# Fitting a nanobody to an acidic patch on a DUF86 protein

An acidic protein surface poses a chemical problem: its carboxylates are comfortable in water, and a binder that covers them must supply hydrogen bonds or opposite charges in return. The target here, a DUF86 domain-containing protein from Bacteroidota, mixed such groups with nonpolar and basic side chains across helices and a loop. All structures and binding effects below were computed rather than measured, and remain predictions however reasonable they look.

Target sequence: MKPDIPTTKERLNHAISAIEKIQSFAKEYSLKKFIADEKTKSACLYQFAIISEATSHVDHDILEKYEYPWFKIRAFRNFILHEYHGIEMRIVWETIQDILPDLKTLLEKILVNEFRSNPL

Starting nanobody (VHH): QVQLVETGGGLVQPGGSLRLSCTASGFTVGNNGMNWVRQAPGKGLEWLSGISGYAGRTYYADSVKGRFTISRDNAKNTLYLQMNSLQPDDTAVYFCAKALPGKSPRYGRLDGFEYWGQGTQVTVSS

Structure prediction before any mutation:
């Protein structure tokens, strides 16, 4: 019987799902509204930690095939856990708007390219 | 070795159009944020437009929105700027620039660009 450790494919899907949740939570927000909404900010920060955790467990040999600053993604978790007092919410907002769409597209590309499986 | 080479500049009359090209080597245009920046005579650098890497989302400065269009051809590893309705104020050296990984050029923030081309001159004059 296999252990309950997520597969690499499952970890990629966890990261994609977390991005989609952030995008849903912040949908139709302005920067001003986002900064004022403590509940939405906290929910988004939790999902950022999931993205970082999930991608940190993807096989390094797979990630190296794709041009991307993976070290910045891995840093989300540590930054959130240890530096959250200094979190600039404008930077978080910009990451949601500008960076996450690119990351999602790349993760989807990795799934298609690397994880074709005969037993669906 | 990273290299960016702009072409397509020249002399054009007011109201005219030009298309600038930026051919890249040493990296993949479609995986990286790419940008157009200009420097008018005696002035500082002005960010004009950017396109994100994998998602290909486009951004424009208010000064050029509606007149300029950024695009790319990933098969040719080439970035483009279509410039319409050109006016004398658009006279400048135009540069393409590669963004630092994970940076967005939103709101014309120029500190996020790691490689620049040599520039191409655009002159709008009667």
């Amino acid at each position: 019987m296999k252990p309950d450790i997520p597969t690499t494919k499952e970890r990629l899907n966890h990261a994609i799902s977390a991005i989609e949740k952030i995008q849903s939570f912040a949908k139709e927000y302005s920067l001003k509204k986002f900064i004022a909404d403590e509940k939405t900010k906290s929910a988004c920060l939790y999902q950022f930690a999931i993205i970082s955790e999930a991608t940190s467990h993807v096989d390094h040999d797979i990630l190296e095939k794709y041009e991307y600053p993976w070290f910045k993604i891995r840093a989300f978790r540590n930054f959130i856990l240890h530096e959250y007092h200094g979190i600039e919410m404008r930077i978080v907002w910009e990451t949601i708007q500008d960076i996450l769409p690119d990351l999602k597209t790349l993760l989807e590309k990795i799934l298609v390219n690397e994880f074709r499986s005969n037993p669906l | 070795q990273v290299q960016l080479v702009e072409t397509g500049g020249g002399l054009v009359q007011p109201g005219g159009s030009l298309r600038l090209s930026c051919t890249a080597s040493g990296f993949t245009v479609g995986n990286n944020g790419m940008n157009w920046v200009r420097q008018a005579p005696g002035k500082g650098l002005e960010w004009l437009s950017g396109i994100s890497g994998y998602a290909g989302r486009t951004y424009y400065a208010d000064s050029v929105k509606g007149r300029f269009t950024i695009s790319r051809d990933n098969a040719k590893n080439t970035l483009y700027l279509q410039m319409n309705s050109l006016q004398p104020d658009d006279t400048a050296v135009y540069f393409c620039a590669k963004a630092l990984p994970g940076k967005s050029p939103r709101y014309g923030r120029l500190d996020g660009f790691e490689y620049w081309g040599q520039g191409t001159q655009v002159t709008v004059s009667s």

Numbering is sequential along each chain and follows no antibody scheme. In the starting model, the binder's first recognition loop, CDR1, met target Glu67, CDR2 gathered around target Asp102, and CDR3 reached target Pro69, Lys72, Glu94 and Asp98. A script chose the substitutions, and each mutant was compared with the parent sequence, meaning the best design up to that point.

## Mutant 1: Gly56 to Arg

The Gly56 to Arg mutant was predicted to bind far less avidly than the parent sequence. This CDR2 glycine had only grazed target Asp102, and the mutant could not be placed reliably on the target. The contacts did not explain the loss, although glycine can permit backbone turns that other residues resist.

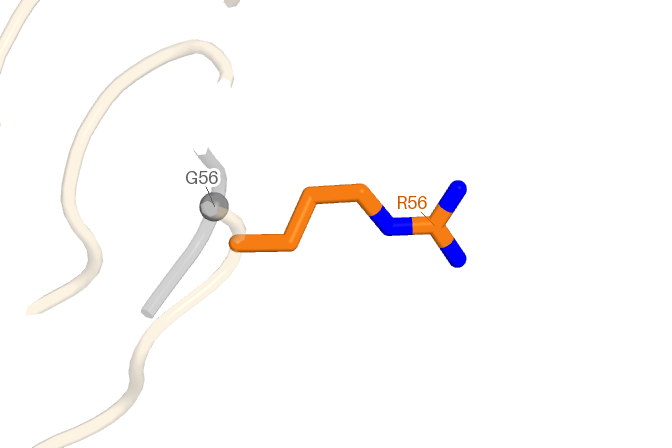
Gly56 to Arg is overlaid on the parent pose, old residue in gray and new in orange, with no target residue (blue elsewhere) near enough to draw. In every panel, a dashed line is a polar contact in that particular model; the text counts only contacts that most of the models share.

## Mutant 2: Asn31 to Trp

Engineered into the parent sequence, Asn31 to Trp greatly loosened predicted binding. The CDR1 asparagine had brushed target Glu67 and Lys109, whereas tryptophan yielded no trustworthy complex. A bulky indole may have fitted poorly beside these charged residues.

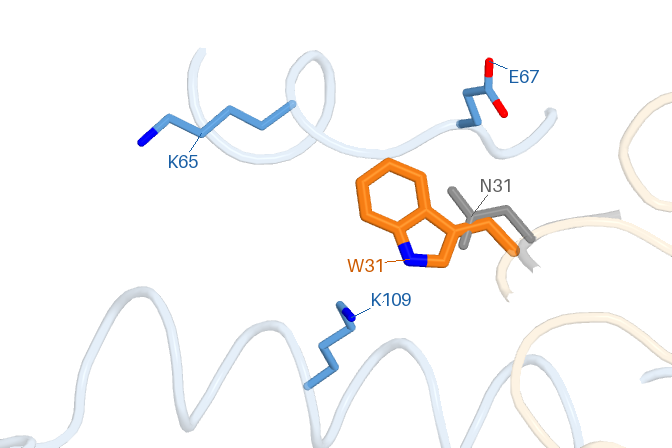
Asn31 to Trp is shown with target Lys65, Glu67 and Lys109.

## Mutant 3: Lys103 to Met

Computed affinity after Lys103 to Met stood about level with that of the parent sequence, which was retained. Either side chain at this CDR3 position only skimmed target Ile99, suggesting that the positive charge contributed little.

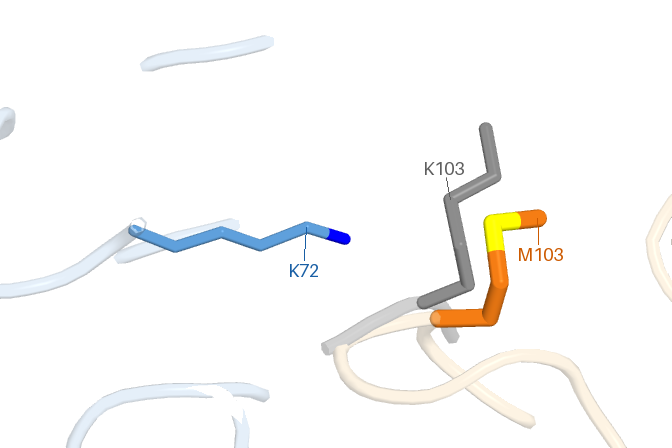
Lys103 to Met is shown with target Lys72.

## Mutant 4: Ser52 to Lys

With Ser52 to Lys, interaction with the target was expected to be strongly disfavoured. The CDR2 serine had hydrogen-bonded to target Asp102, and the mutant found no dependable binding position. Lysine might seem a natural partner for aspartate, but it was probably too long for a space suited to a small hydroxyl-bearing residue.

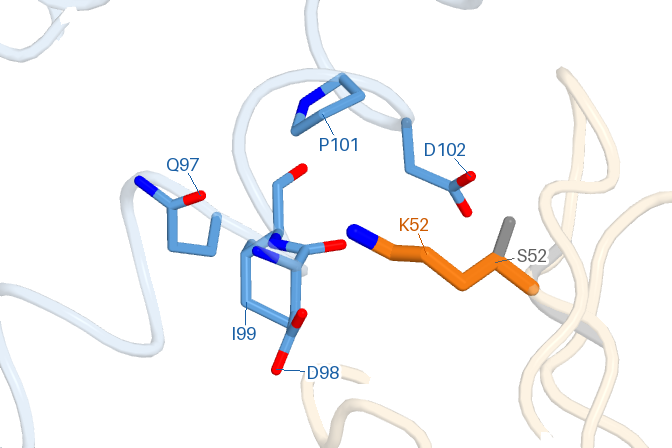
Ser52 to Lys is overlaid on the parent pose near target Asp98, Pro101 and Asp102.

## Mutant 5: Gly53 to Lys, Ala55 to Leu, Pro101 to Tyr, Arg109 to Ala

Relative to the parent sequence, the combination of Gly53 to Lys, Ala55 to Leu, Pro101 to Tyr and Arg109 to Ala was predicted to bind far worse. In CDR2, the backbones of Gly53 and Ala55 had hydrogen-bonded to target Asp102. In CDR3, binder Pro101 had rested against target Pro69, and Arg109 had formed a salt bridge with target Glu94. No credible complex emerged, and no substitution could be blamed individually.

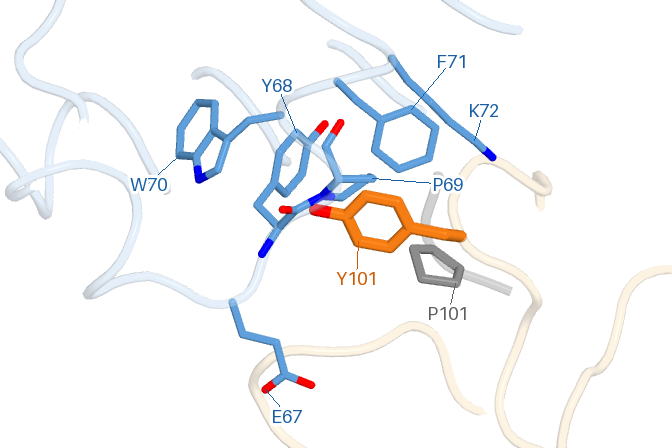
Binder Pro101 to Tyr is overlaid on the parent pose near target Tyr68, Pro69 and Lys72.

## Mutant 6: Gly53 to Leu

When Gly53 was changed to Leu, modelled binding went down. Glycine had offered a backbone hydrogen bond to target Asp102, whereas leucine pressed against that residue and target Tyr68. Binder Tyr54 lost its packing against Tyr68, and both Tyr54 and Ala55 lost their backbone bonds to Asp102.

New hydrogen bonds from binder Ser104 to target Asp98 and Asp102, and a salt bridge from binder Arg106 to target Glu94, did not compensate. The added bulk seemingly disturbed the fit of CDR2 around the carboxylate.

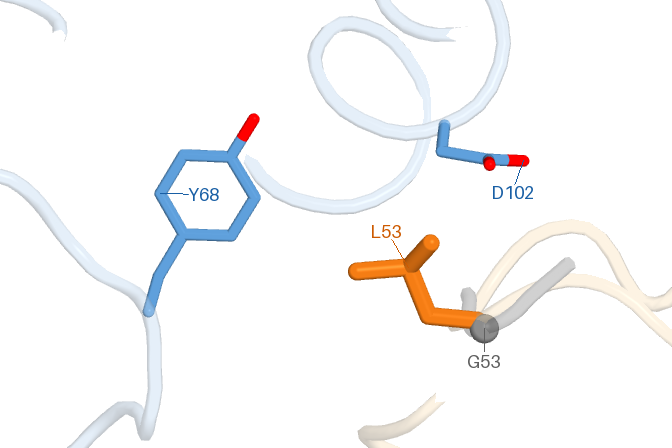
Gly53 to Leu is shown with target Tyr68 and Asp102.

## Mutant 7: Gly102 to Lys

The Gly102 to Lys mutant was expected to bind much less avidly than the parent sequence. This CDR3 glycine had made only glancing contact with target Pro69, Lys72 and Ile99, and the mutant's placement was uncertain. A positive charge may have been unwelcome among nonpolar groups and beside the target's own lysine.

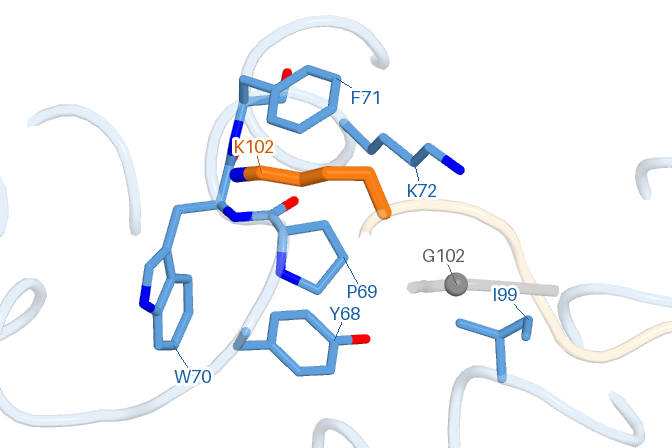
Gly102 to Lys is overlaid on the parent pose near target Pro69, Lys72 and Ile99.

## Mutant 8: Tyr54 to Trp

Introduced into the parent sequence, Tyr54 to Trp sharply weakened computed binding. The CDR2 tyrosine had nestled against target Tyr68, Thr105 and Leu106, while its side chain hydrogen-bonded to the backbone of target Glu67. Tryptophan gave no reliable arrangement. Although aromatic, it is larger and lacks the hydroxyl, and either difference could have mattered.

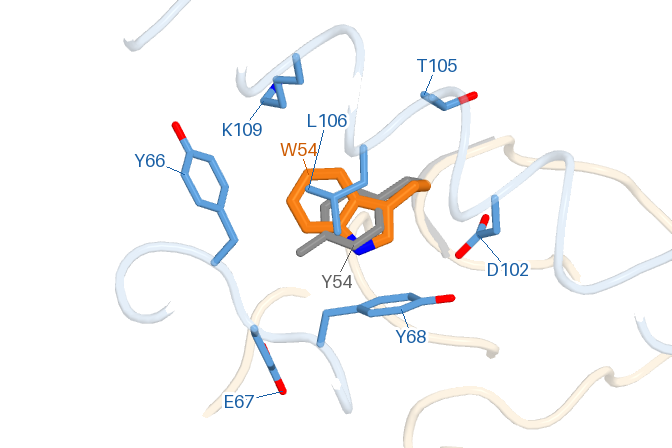
Tyr54 to Trp is shown with target Glu67, Tyr68, Thr105 and Leu106.

## Mutant 9: Phe27 to Thr, Asn31 to Lys, Asn32 to Glu, Ser104 to His

Predicted affinity after Phe27 to Thr, Asn31 to Lys, Asn32 to Glu and Ser104 to His stood far below that of the parent sequence. Binder Phe27 and Asn31 had lain at the fringe of the interface, while Asn32 had hydrogen-bonded to target Glu67 and Ser104 to target Asp98. The mutant had no well-defined binding mode. Repulsion between the new glutamate and Glu67 was one possible cause, but was not tested alone.

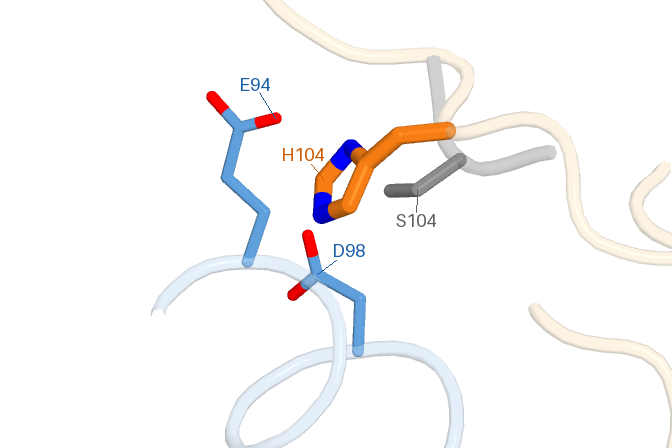
Ser104 to His is overlaid on the parent pose near target Glu94 and Asp98.

## Mutant 10: Asn31 to His, Tyr54 to Asn, Arg57 to Ser, Gly102 to Ile

With Asn31 to His, Tyr54 to Asn, Arg57 to Ser and Gly102 to Ile, interaction was predicted to be heavily disfavoured. Binder positions 31 and 102 had made only faint contacts, but CDR2 gave up both its tyrosine ring and the arginine that had leaned on target Pro101. That loss of packing may have contributed, though the mutant could not be positioned reliably and the effects were inseparable.

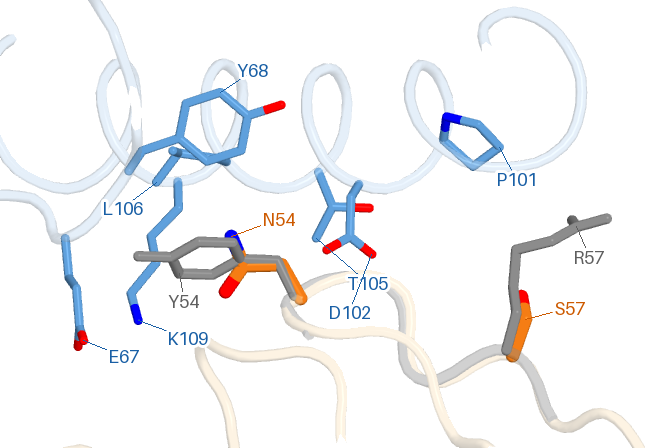
Tyr54 to Asn and Arg57 to Ser are overlaid on the parent pose near target Tyr68, Pro101, Thr105 and Leu106.

## Mutant 11: Ser52 to His, Tyr54 to Ala, Ala55 to Ile, Arg57 to Ser

Compared with the parent sequence, the mutant carrying Ser52 to His, Tyr54 to Ala, Ala55 to Ile and Arg57 to Ser was computed to bind far worse. In CDR2, small residues beside target Asp102 grew, while large ones that had covered target Tyr68 and Pro101 shrank. No convincing complex resulted, plausibly because the loop no longer matched the surface.

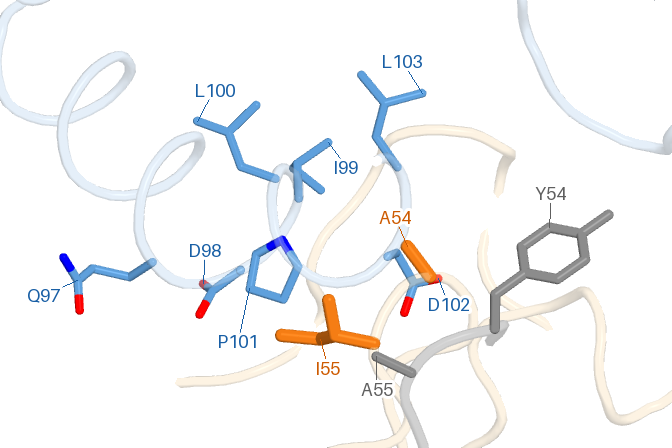
Tyr54 to Ala and Ala55 to Ile are overlaid on the parent pose near target Asp98, Pro101 and Asp102.

## Mutant 12: Asn31 to Ala

When Asn31 was changed to Ala, predicted binding went up. Asparagine had merely brushed target Glu67 and Lys109, but alanine settled against Glu67, and binder Thr28 gained backbone and side-chain hydrogen bonds to that glutamate. The smaller residue probably let CDR1 sit closer, consistent with the poor showing of tryptophan here. This mutant became the parent sequence.

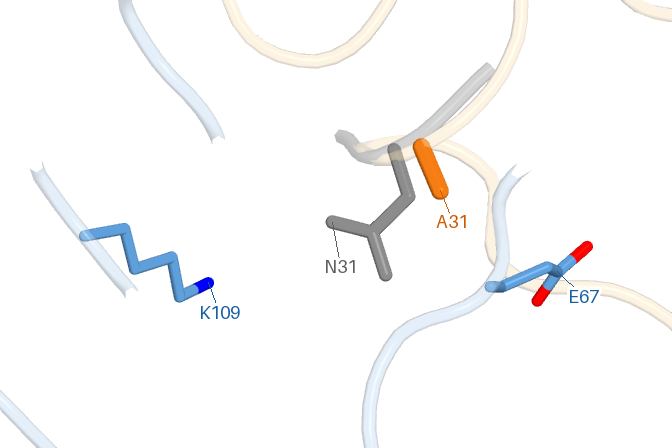
Asn31 to Ala is shown with target Glu67 and Lys109.

## Mutant 13: Gly102 to Leu

The Gly102 to Leu mutant was predicted to bind more avidly than the parent sequence. Where glycine had scarcely reached target Pro69 and Ile99, leucine lay against target Tyr68, Pro69 and Lys72. That packing apparently outweighed the loss of a backbone hydrogen bond from binder Pro101 to Lys72.

Unlike lysine, leucine added bulk without charge. Isoleucine had appeared here only alongside other substitutions, so its own effect remained unknown. Leu102 joined Ala31 in the parent sequence.

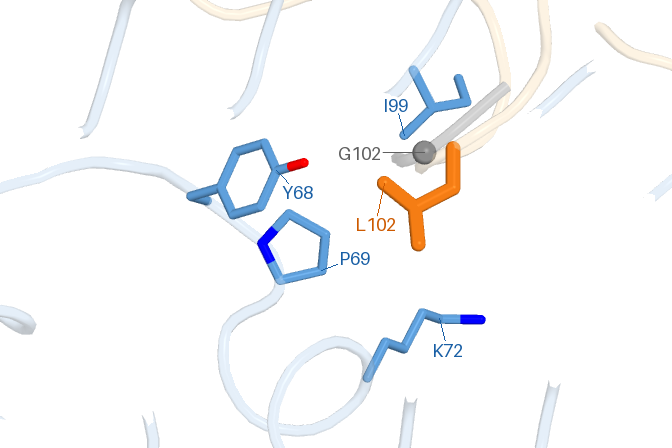
Gly102 to Leu is shown with target Tyr68, Pro69, Lys72 and Ile99.

## Mutant 14: Phe27 to Lys

Built into the parent sequence, Phe27 to Lys greatly loosened modelled binding. The phenylalanine had hardly touched target Glu67, so direct contacts did not explain why the mutant lacked a reliable placement. The ring may instead have supported the shape of CDR1.

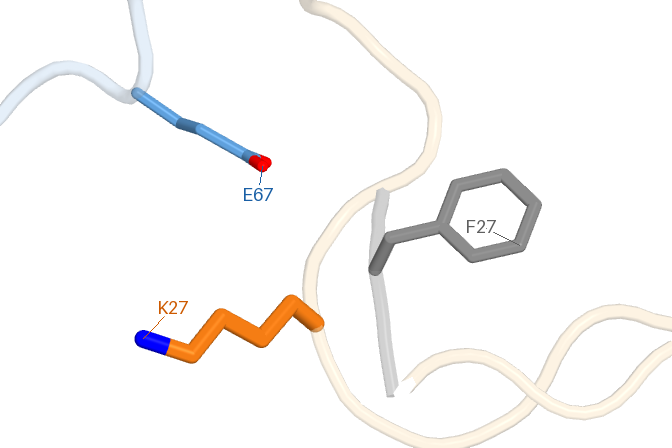
Phe27 to Lys is shown with target Glu67.

## Mutant 15: Asn32 to Lys, Arg57 to Phe, Leu102 to Glu, Arg109 to Tyr

Expected affinity after Asn32 to Lys, Arg57 to Phe, Leu102 to Glu and Arg109 to Tyr fell far below that of the parent sequence. The replaced residues had supplied, respectively, a hydrogen bond to target Glu67, packing against target Pro101, packing around target Pro69 and a salt bridge to target Glu94. The new complex was too uncertain to interpret. Burying a glutamate or losing the salt bridge could each have been costly, but neither was isolated.

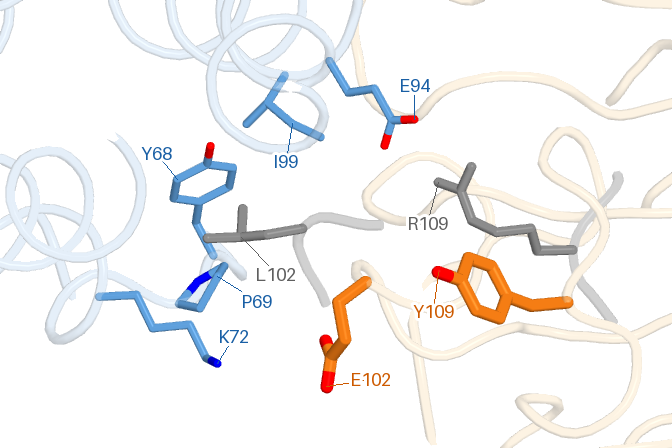
Leu102 to Glu and Arg109 to Tyr are overlaid on the parent pose near target Tyr68, Pro69, Lys72 and Glu94.

## Mutant 16: Thr28 to Ser

With Thr28 to Ser, interaction with the target was predicted to be essentially unaffected. Serine kept the backbone and side-chain hydrogen bonds from this CDR1 position to target Glu67, suggesting that threonine's methyl group was dispensable. The parent sequence kept Thr28.

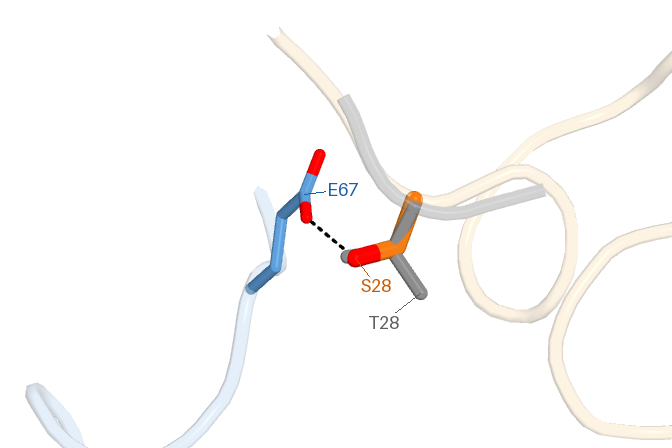
Thr28 to Ser is shown with target Glu67.

## Mutant 17: Thr28 to Asn, Pro105 to Val, Asp111 to Ser, Phe113 to Leu

Relative to the parent sequence, the combination of Thr28 to Asn, Pro105 to Val, Asp111 to Ser and Phe113 to Leu was predicted to bind better. Asparagine preserved the hydrogen bonds to target Glu67, and the three CDR3 positions had no lasting contact with the target before or after. Elsewhere, binder Ala55 regained the packing against target Pro101 seen in the starting model, and binder Tyr107 lost a hydrogen bond to target Asp98.

These shifts did not clearly explain the gain, and no single substitution could be credited. All four entered the parent sequence.

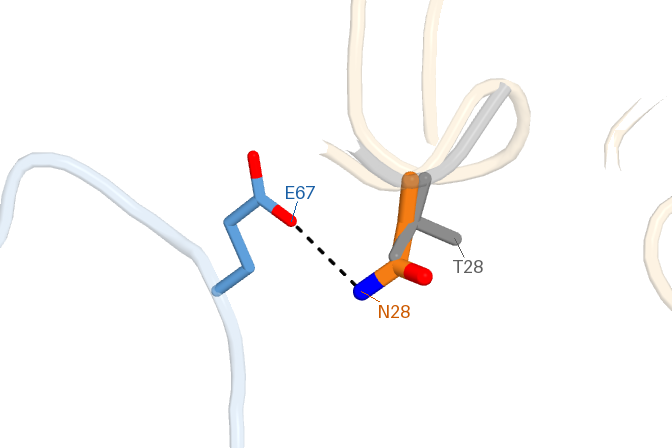
Thr28 to Asn is shown with target Glu67.

## Mutant 18: Tyr54 to Asn

When Tyr54 was changed to Asn, computed binding dropped steeply, and the parent sequence was retained. The mutant gave no dependable complex. Asparagine can form hydrogen bonds, but was probably too short to reach the backbone of target Glu67 while covering target Tyr68, Thr105 and Leu106 as tyrosine had.

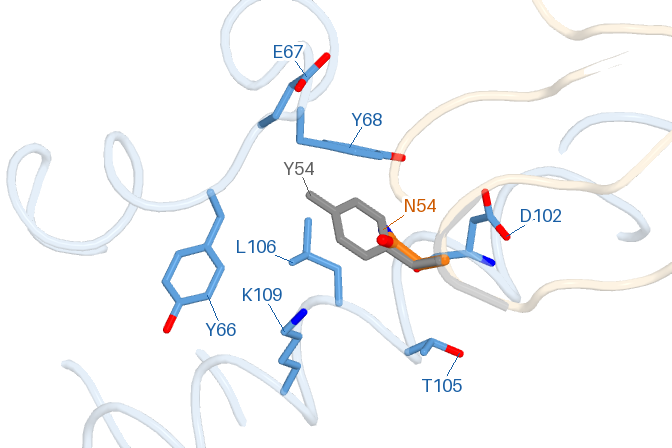
Tyr54 to Asn is overlaid on the parent pose near target Glu67, Tyr68, Thr105 and Leu106.

## The resulting design

Mutant 17 was the best design overall, carrying Thr28 to Asn, Asn31 to Ala, Gly102 to Leu, Pro105 to Val, Asp111 to Ser and Phe113 to Leu. It was predicted to bind far better than the starting nanobody, and its interface was modelled with confidence.

Final sequence: QVQLVETGGGLVQPGGSLRLSCTASGFNVGANGMNWVRQAPGKGLEWLSGISGYAGRTYYADSVKGRFTISRDNAKNTLYLQMNSLQPDDTAVYFCAKALPLKSVRYGRLSGLEYWGQGTQVTVSS

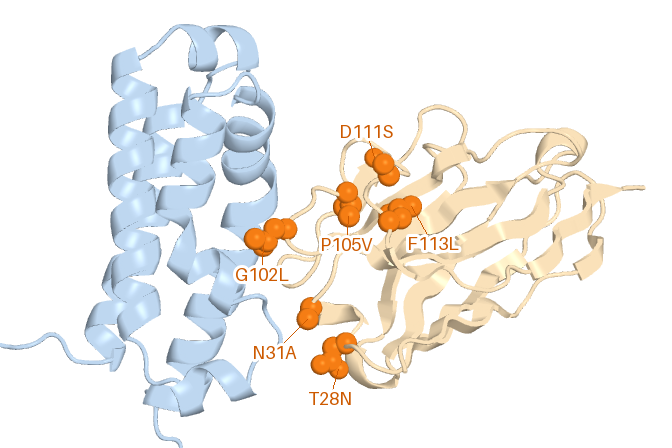
The final complex is shown with the target in pale blue, the binder in pale orange and the side chains that differ from the start as orange spheres.

## What this target wants from a binder

The predictions favoured well-placed hydrogen-bond donors around the target's carboxylates. At target Asp102, that meant small CDR2 residues: the hydroxyl of Ser52 and the backbone from Gly53 to Ala55. Within that loop, Tyr54 combined ring packing with hydrogen bonding, and Arg57 covered target Pro101. At target Glu67, the preferred CDR1 had a small Ala31 between Asn32 and a short polar residue at position 28.

In CDR3, the models favoured nonpolar leucine at position 102, against target Tyr68, Pro69 and Lys72, with binder Pro101 alongside. Binder Ser104 and Arg106 engaged target Asp98, and binder Tyr107 and Arg109 met target Glu94, although none of these four was tested alone.

The predictions argued against bulky residues at binder positions 31, 52, 53 and 56, against lysine at 27 or 102, and against replacing Tyr54. Despite the site's acidity, every single substitution that introduced lysine or arginine lowered predicted binding, suggesting that local fit mattered more than added positive charge.